Minibinder variants against a DMP19 family protein

The target was a DMP19 family protein from Pseudomonadota.

Target sequence: MDKNRYLLELSESDQIDFGKVDFQDQSEEQRVFSAVWALESHVNSGGFLQYFSSWDGDTANFAPDALRRIGANACAEIVERALRSVTQEQLPDNYDQRKALISSLIQIDPDKLEHSDADFFTYPDDLTNLLYEYVQKNQSAFSKS

Starting minibinder: MEGRARHFRFELFLGRGQEGVIDTSDKSLEEALELVEDAMEEVREIAGTDDPLEKALFQKQLERLAAIREALLREIAQ

Structure prediction before any mutation:
């Protein structure tokens, strides 16, 4: 089975509650999946700029912990540095507040996130395999409801 | 990377919350290349914007798509 295909189907599944439940209401294991999936999907597409300003940016404060839980420690450190580079506090969970923060930051320093993007694009952890293994070890959290 | 394009997803910020999703998880290298080139056309077709965040985002998205395209072309050439 293609691991990417499996994870994509899981992320889009009407068969599991986490795709229909706000991030803060998901189970612990579902939040790990959601944060890692959102991080990889968005950073691959438009860097940390996209991730932090996206609808799924409410996963960002949890993403370092999620990455460590699947064993992706290098990526966890990269995300921590990216978060610290944009704020000394927690990134706002509210979409409009978060976009306003990022917008004002890039007007002052448009290249702020370039180093974090470059580090992530070395692909230091095999996120697909690590996330797949995590889901397999925790299948009860991802079964049909 | 084991000779396959990585999975990726695009969110197109058009001020309306619209999203674009590109999935190459079960595609051949040539099919993935076509999807990437189609996505590049879509991002380019978005009209210019005065919003600095949207401008920076679209520019980054095109850079990422171009990098992915080059990686796919290198793998196809092997």
């Amino acid at each position: 089975m293609d691991k990417n295909r499996y994870l994509l189907e899981l992320s889009e599944s009407d068969q599991i509650d986490f795709g229909k439940v706000d991030f803060q209401d998901q189970s612990e294991e579902q939040r790990v999946f959601s944060a890692v999936w959102a991080l990889e999907s968005h950073v691959n597409s438009g860097g940390f700029l996209q991730y932090f300003s996206s609808w799924d940016g409410d996963t960002a404060n949890f993403a370092p912990d999620a990455l460590r839980r699947i064993g992706a420690n290098a990526c966890a450190e990269i995300v921590e540095r990216a978060l610290r580079s944009v704020t000394q506090e927690q990134l706002p969970d509210n979409y409009d507040q978060r976009k306003a923060l990022i917008s004002s930051l890039i007007q002052i320093d448009p290249d702020k996130l370039e180093h974090s993007d470059a580090d992530f694009f070395t692909y230091p952890d095999d996120l697909t395999n690590l996330l797949y293994e995590y889901v397999q070890k925790n299948q009860s959290a991802f079964s049909k409801s | 990377m084991e000779g396959r394009a990585r999975h990726f997803r695009f969110e197109l910020f058009l001020g309306r919350g619209q999203e674009g999703v590109i999935d190459t998880s079960d595609k051949s290298l040539e099919e993935a290349l076509e999807l990437v080139e189609d996505a590049m056309e879509e991002v380019r077709e978005i009209a210019g914007t005065d919003d600095p965040l949207e401008k920076a985002l679209f520019q980054k998205q095109l850079e990422r798509l171009a990098a992915i395209r080059e990686a796919l072309l290198r793998e196809i050439a092997q």

All structures and changes in binding described here came from prediction, not experiment.

The first variant, G3P+L57I+K60R, was predicted to improve binding. In the binder's second helix, K60 had lain against target G46 and formed salt bridges with target E114 and D117. R60 gave up D117 but reached target L49 and hydrogen-bonded to the backbone of target P110, as arginine's broad guanidinium group can serve several partners. Nearby, I57 added target L49 to leucine's contact with target Q50, while loop position 3 stayed off the interface. The binder also moved, so no single substitution could be credited. All three were carried forward.

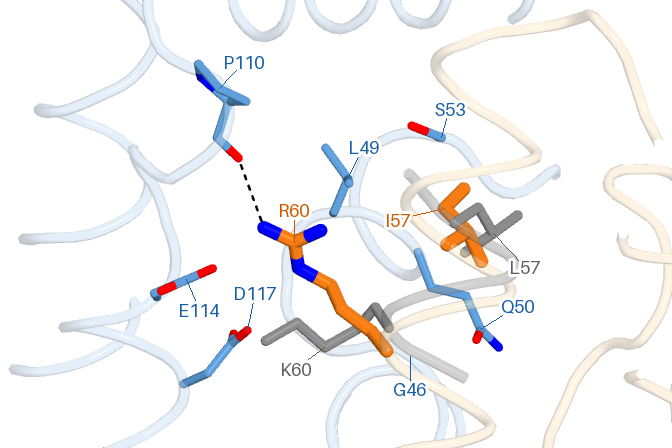
K60R and L57I near target L49, Q50, P110 and E114, with old side chains gray, new ones orange and target residues blue. Here and below, any dashes link polar atoms that lie close in one sampled model; the text follows the consensus of the predictions, so the two can differ.

R4Y+F10Y+E19M left predicted binding essentially unchanged. Binder position 4 lost its contact with target Y123, and position 10, in the first strand, let go of target S45. M19 removed a negative charge from beside target D56, which may have offset those losses. The substitutions were not kept.

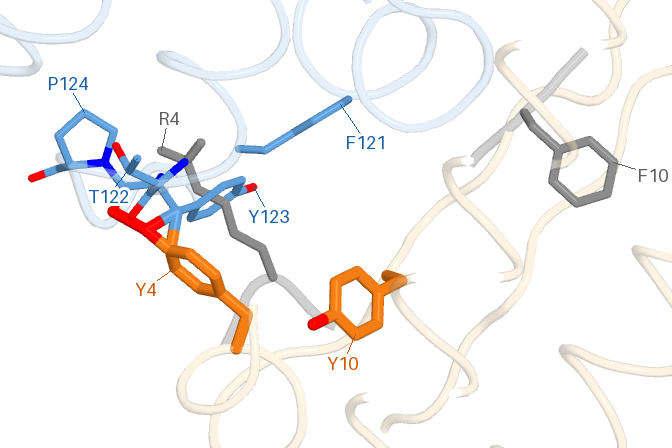
R4Y and F10Y with target F121 and Y123, the old binder superimposed on the new pose.

For F10L+E63R, the predicted effect was positive. Binder E63 had found no lasting partner, whereas R63 formed a salt bridge with target E114, joining binder R60 one helical turn away. L10 only grazed target S45, which the phenylalanine had held more closely. The added positive charge beside an acidic patch seemed the likelier cause, though it was not tested alone. This variant became the best design so far.

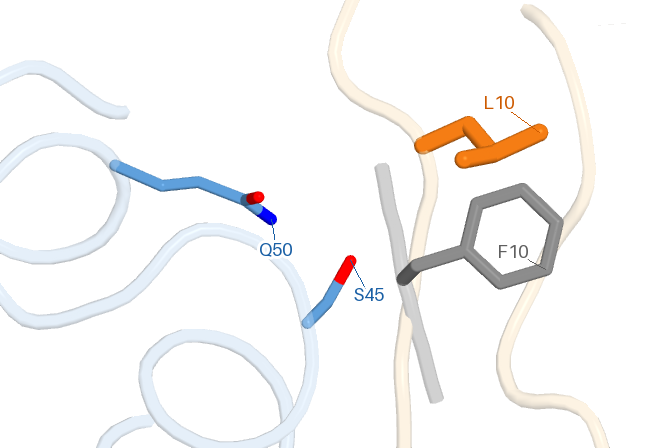
F10L beside target S45 and Q50.

I57L+R60K+Q61E was predicted to bind far more weakly. L57 retained isoleucine's contacts, but K60 lost the arginine's hydrogen bonds to the target backbone at P110 and K112, despite regaining a salt bridge with target D117. E61 still hydrogen-bonded to target Q50 but no longer rested against target S45. Both the missing backbone bonds and the cost of placing a carboxylate among neutral residues could have contributed.

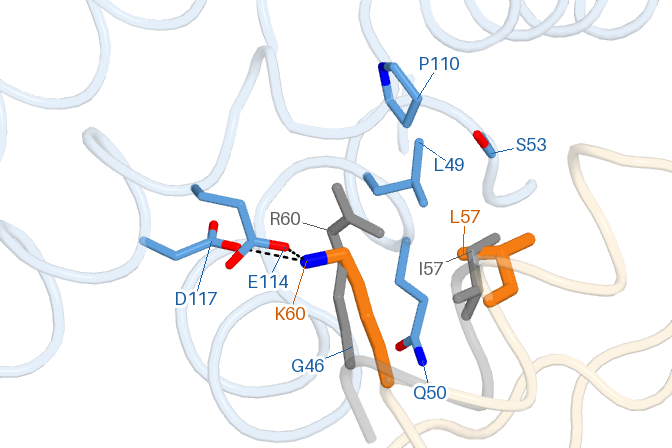
R60K and I57L near target L49, Q50, P110, E114 and D117.

R9K+F13W+R60H was expected to reduce affinity sharply. The binder settled differently, with K9 against target L8 and W13 against target Q50. H60 found several target partners, including S45, D117 and F121, but lost the E114 salt bridge and the bonds to P110 and K112. A shorter, mostly neutral histidine was probably a poor replacement for arginine.

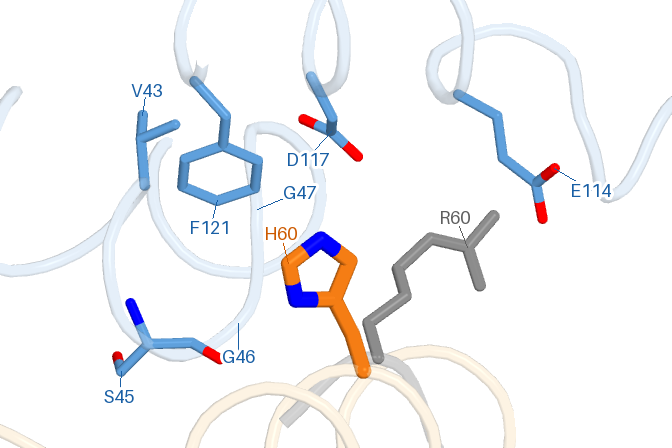
R60H among target S45, G46, E114, D117 and F121.

The predicted effect of H7T+I57F was strongly negative. T7 lacked the hydrogen bond that the binder's loop histidine had made to target N4. F57 touched target Q50 but no longer target L49, suggesting that a rigid ring fitted this spot less well than a branched aliphatic side chain.

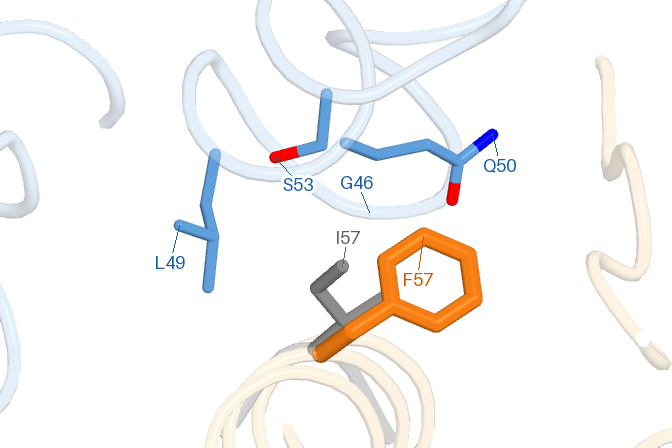
I57F beside target G46, L49, Q50 and S53.

A5G+R6E made no appreciable difference to predicted binding, although the binder's placement changed. Neither loop position engaged the target consistently before or after, which may be why even a charge reversal was tolerated. The best design so far remained the same.

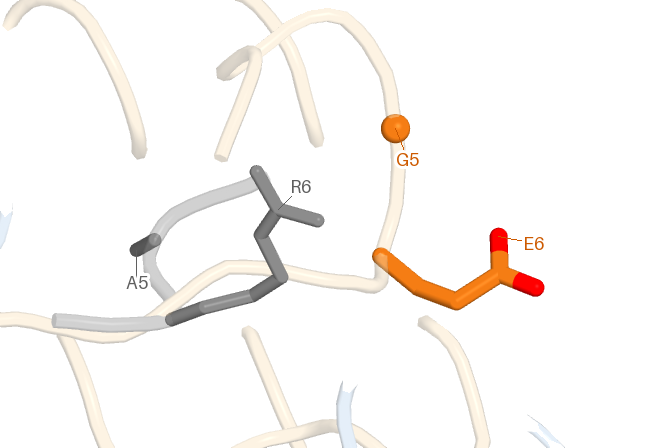
A5G and R6E, with the old binder overlaid on the new pose and no target residue near enough to show.

R9A+R60K was predicted to diminish binding. Binder R9 had only brushed target S41 and S45, so alanine removed little visible contact. K60 again paired with target E114 and D117 while losing the backbone bonds to target P110 and K112. This suggested that positive charge alone was not enough at position 60, although the binder also moved and its D23 came away from target N4 and L8.

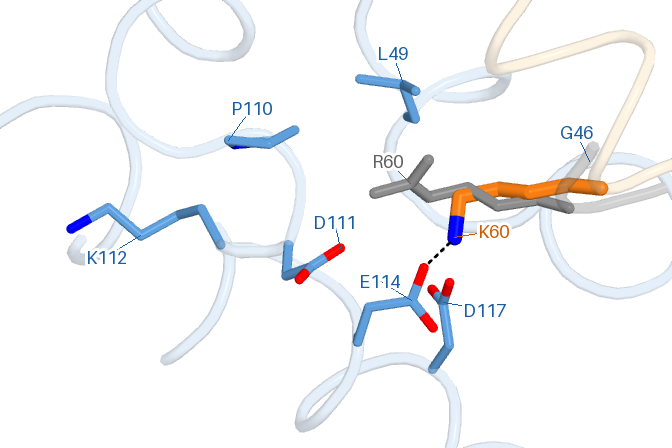
R60K with target P110, K112, E114 and D117.

F8N+D23H+R60H was predicted to impair binding severely. N8 picked up a contact with target L8, but H23, in the second strand, lost the aspartate's hold on target N4 and L8. Of the arginine's target partners, H60 kept only G46. Weakening two separate parts of the interface at once may have accounted for the size of the drop.

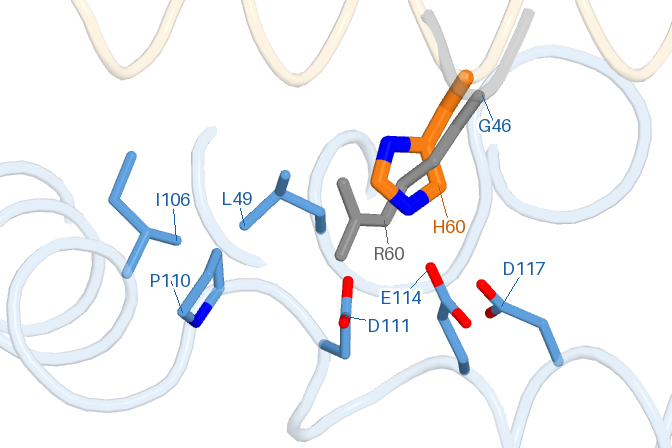
R60H near target G46, L49, P110 and E114.

With P3M+R60L, the design was predicted to bind more weakly. Position 3 remained without a partner, pointing to position 60 as the probable cause. Leucine still lay against target G46, but its side chain could form neither salt bridges nor hydrogen bonds. Binder R64 also lost its grip on target N44.

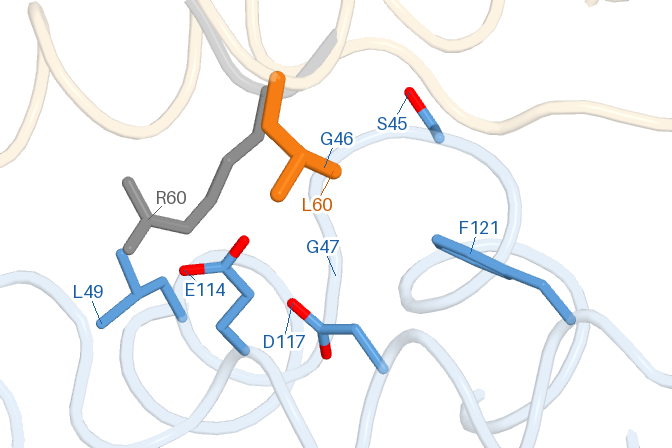
R60L among target G46, L49, E114, D117 and F121.

F8Y+F13S was expected to enhance affinity. The substituted loop residues offered little explanation, as both only skimmed the target before and after. The gains appeared elsewhere: binder H7 met target T128, binder R9 hydrogen-bonded to target S41, and binder L14 settled against target Q50. The substitutions may have helped the first strand and its flanking loops seat themselves. Both were kept in the new best design so far.

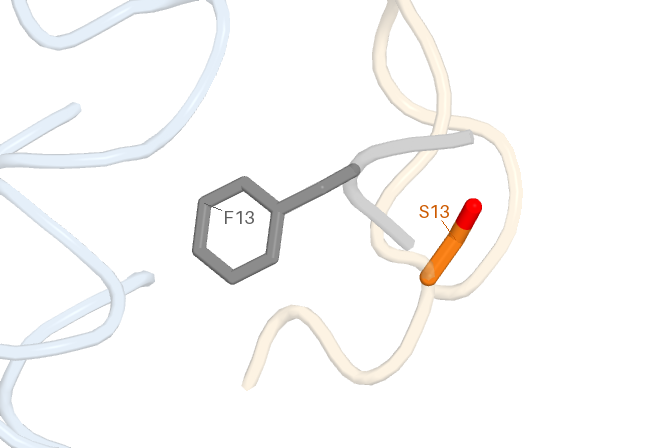
F13S, with the old binder superimposed on the new pose and no target residue within drawing range.

R60E+R63S was predicted to diminish binding greatly. Both salt bridges to target E114 disappeared, along with the bond to the backbone of target P110. S63 found no partner, and E60 placed a negative charge near target D117, probably turning attraction to this acidic patch into repulsion.

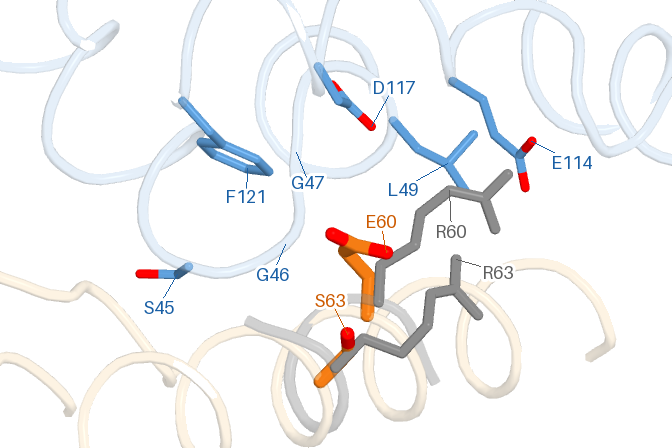
R60E and R63S near target G46, E114 and D117.

A large loss of affinity was expected for R16F+S25G+Q61L. In a rearranged complex, binder position 16 exchanged target W55 for target N44 and Y123. G25 lost the serine's hydrogen bond to target N4, and binder H7 left that residue too. L61 stayed against target S45 but could not reproduce glutamine's hydrogen bond to target Q50. The new contacts apparently did not make up for these polar ones.

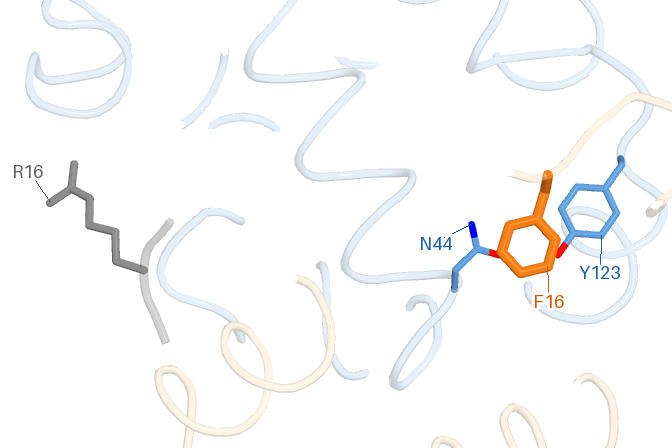
R16F with target N44 and Y123, the old binder overlaid on the new pose.

H7Y+E11K had a negative predicted effect. K11 preserved the strand's backbone hydrogen bonds to target S41, S45 and Q50 and added a salt bridge with target D56. Y7, however, lost histidine's hydrogen bond to target N4 and sat only loosely by target T128, while binder R9, L14 and R16 also lost contacts. These losses seemingly outweighed the new charge pair.

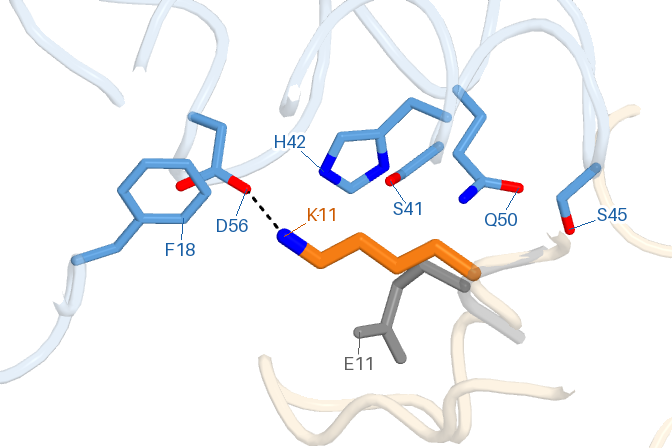
E11K beside target S41, H42, S45, Q50 and D56.

L14V+E54K was predicted to bind much more weakly. The shorter V14 no longer reached target Q50, and binder H7 slipped off target T128. Binder E54 had been in marginal contact with target K99, so lysine there may have removed a favorable long-range attraction. These modest changes did not fully explain so large an effect.

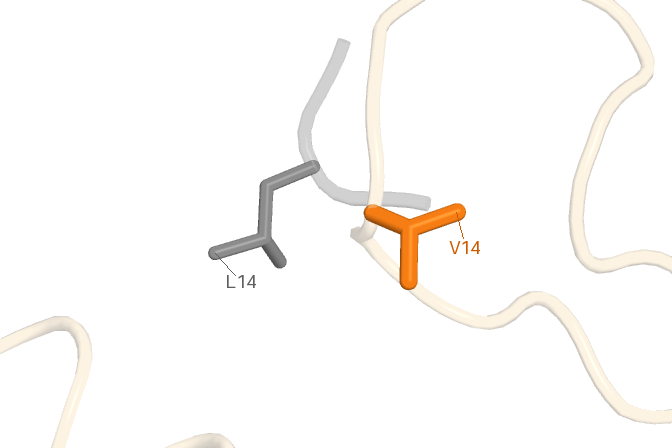
L14V, with the old binder placed over the new pose and no target residue close enough to appear.

E11Q+L14H+R63N was predicted to impair binding substantially. Q11 kept the glutamate's contacts, whose hydrogen bonds ran through the binder's backbone. H14 left target Q50 and merely grazed target W55, and neutral N63 lost the salt bridge to target E114. Positions 14 and 63 were therefore the likelier sources of the decline.

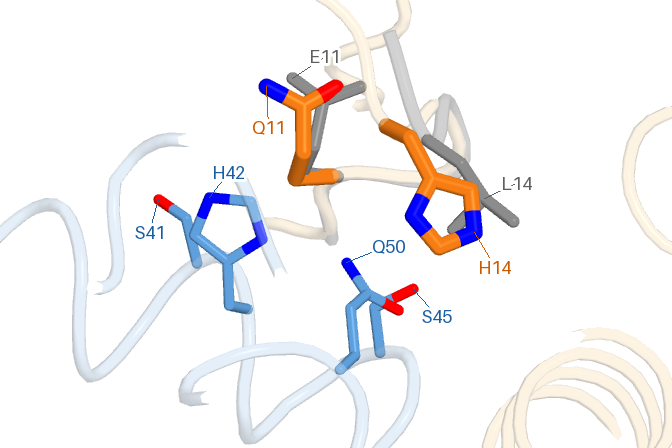
E11Q and L14H near target S41, H42, S45 and Q50.

The best design overall carried G3P+F8Y+F10L+F13S+L57I+K60R+E63R. It was predicted to bind far more tightly than the starting design, and its interface was modelled with confidence.

Final sequence: MEPRARHYRLELSLGRGQEGVIDTSDKSLEEALELVEDAMEEVREIAGTDDPLEKAIFQRQLRRLAAIREALLREIAQ

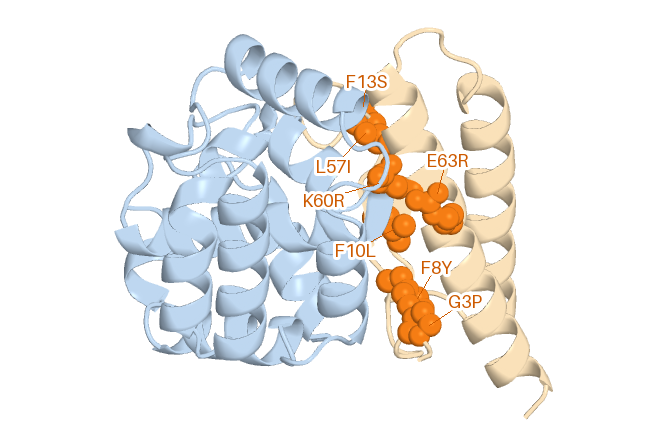
The whole final complex, with the target pale blue, the binder pale orange and side chains that differ from the start as orange spheres.

Although no substitution was tested alone, the predictions most consistently favored arginine at binder position 60, where it combined a salt bridge to target E114 with hydrogen bonding to the target backbone. Every variant that replaced it, whether with lysine, histidine, leucine or glutamate, fared worse. Along the same helix, they favored another arginine at 63 for target E114, isoleucine at 57 against target L49 and Q50, and a neutral, hydrogen-bonding glutamine at 61 for target S45 and Q50. Binder L53 and R64, never varied, completed this face.

Around the strands, the predictions favored histidine at 7, aspartate at 23 and serine at 25, all hydrogen-bonded to target N4, and a leucine at 14 long enough to reach target Q50. Position 11 kept its backbone hydrogen bonds with every side chain tried, while tyrosine at 8 and serine at 13 were favored as a pair, perhaps indirectly. The predictions argued against acidic residues at 60 or 61, an aromatic ring at 57, lysine at 54, and giving up the polar contacts around target N4.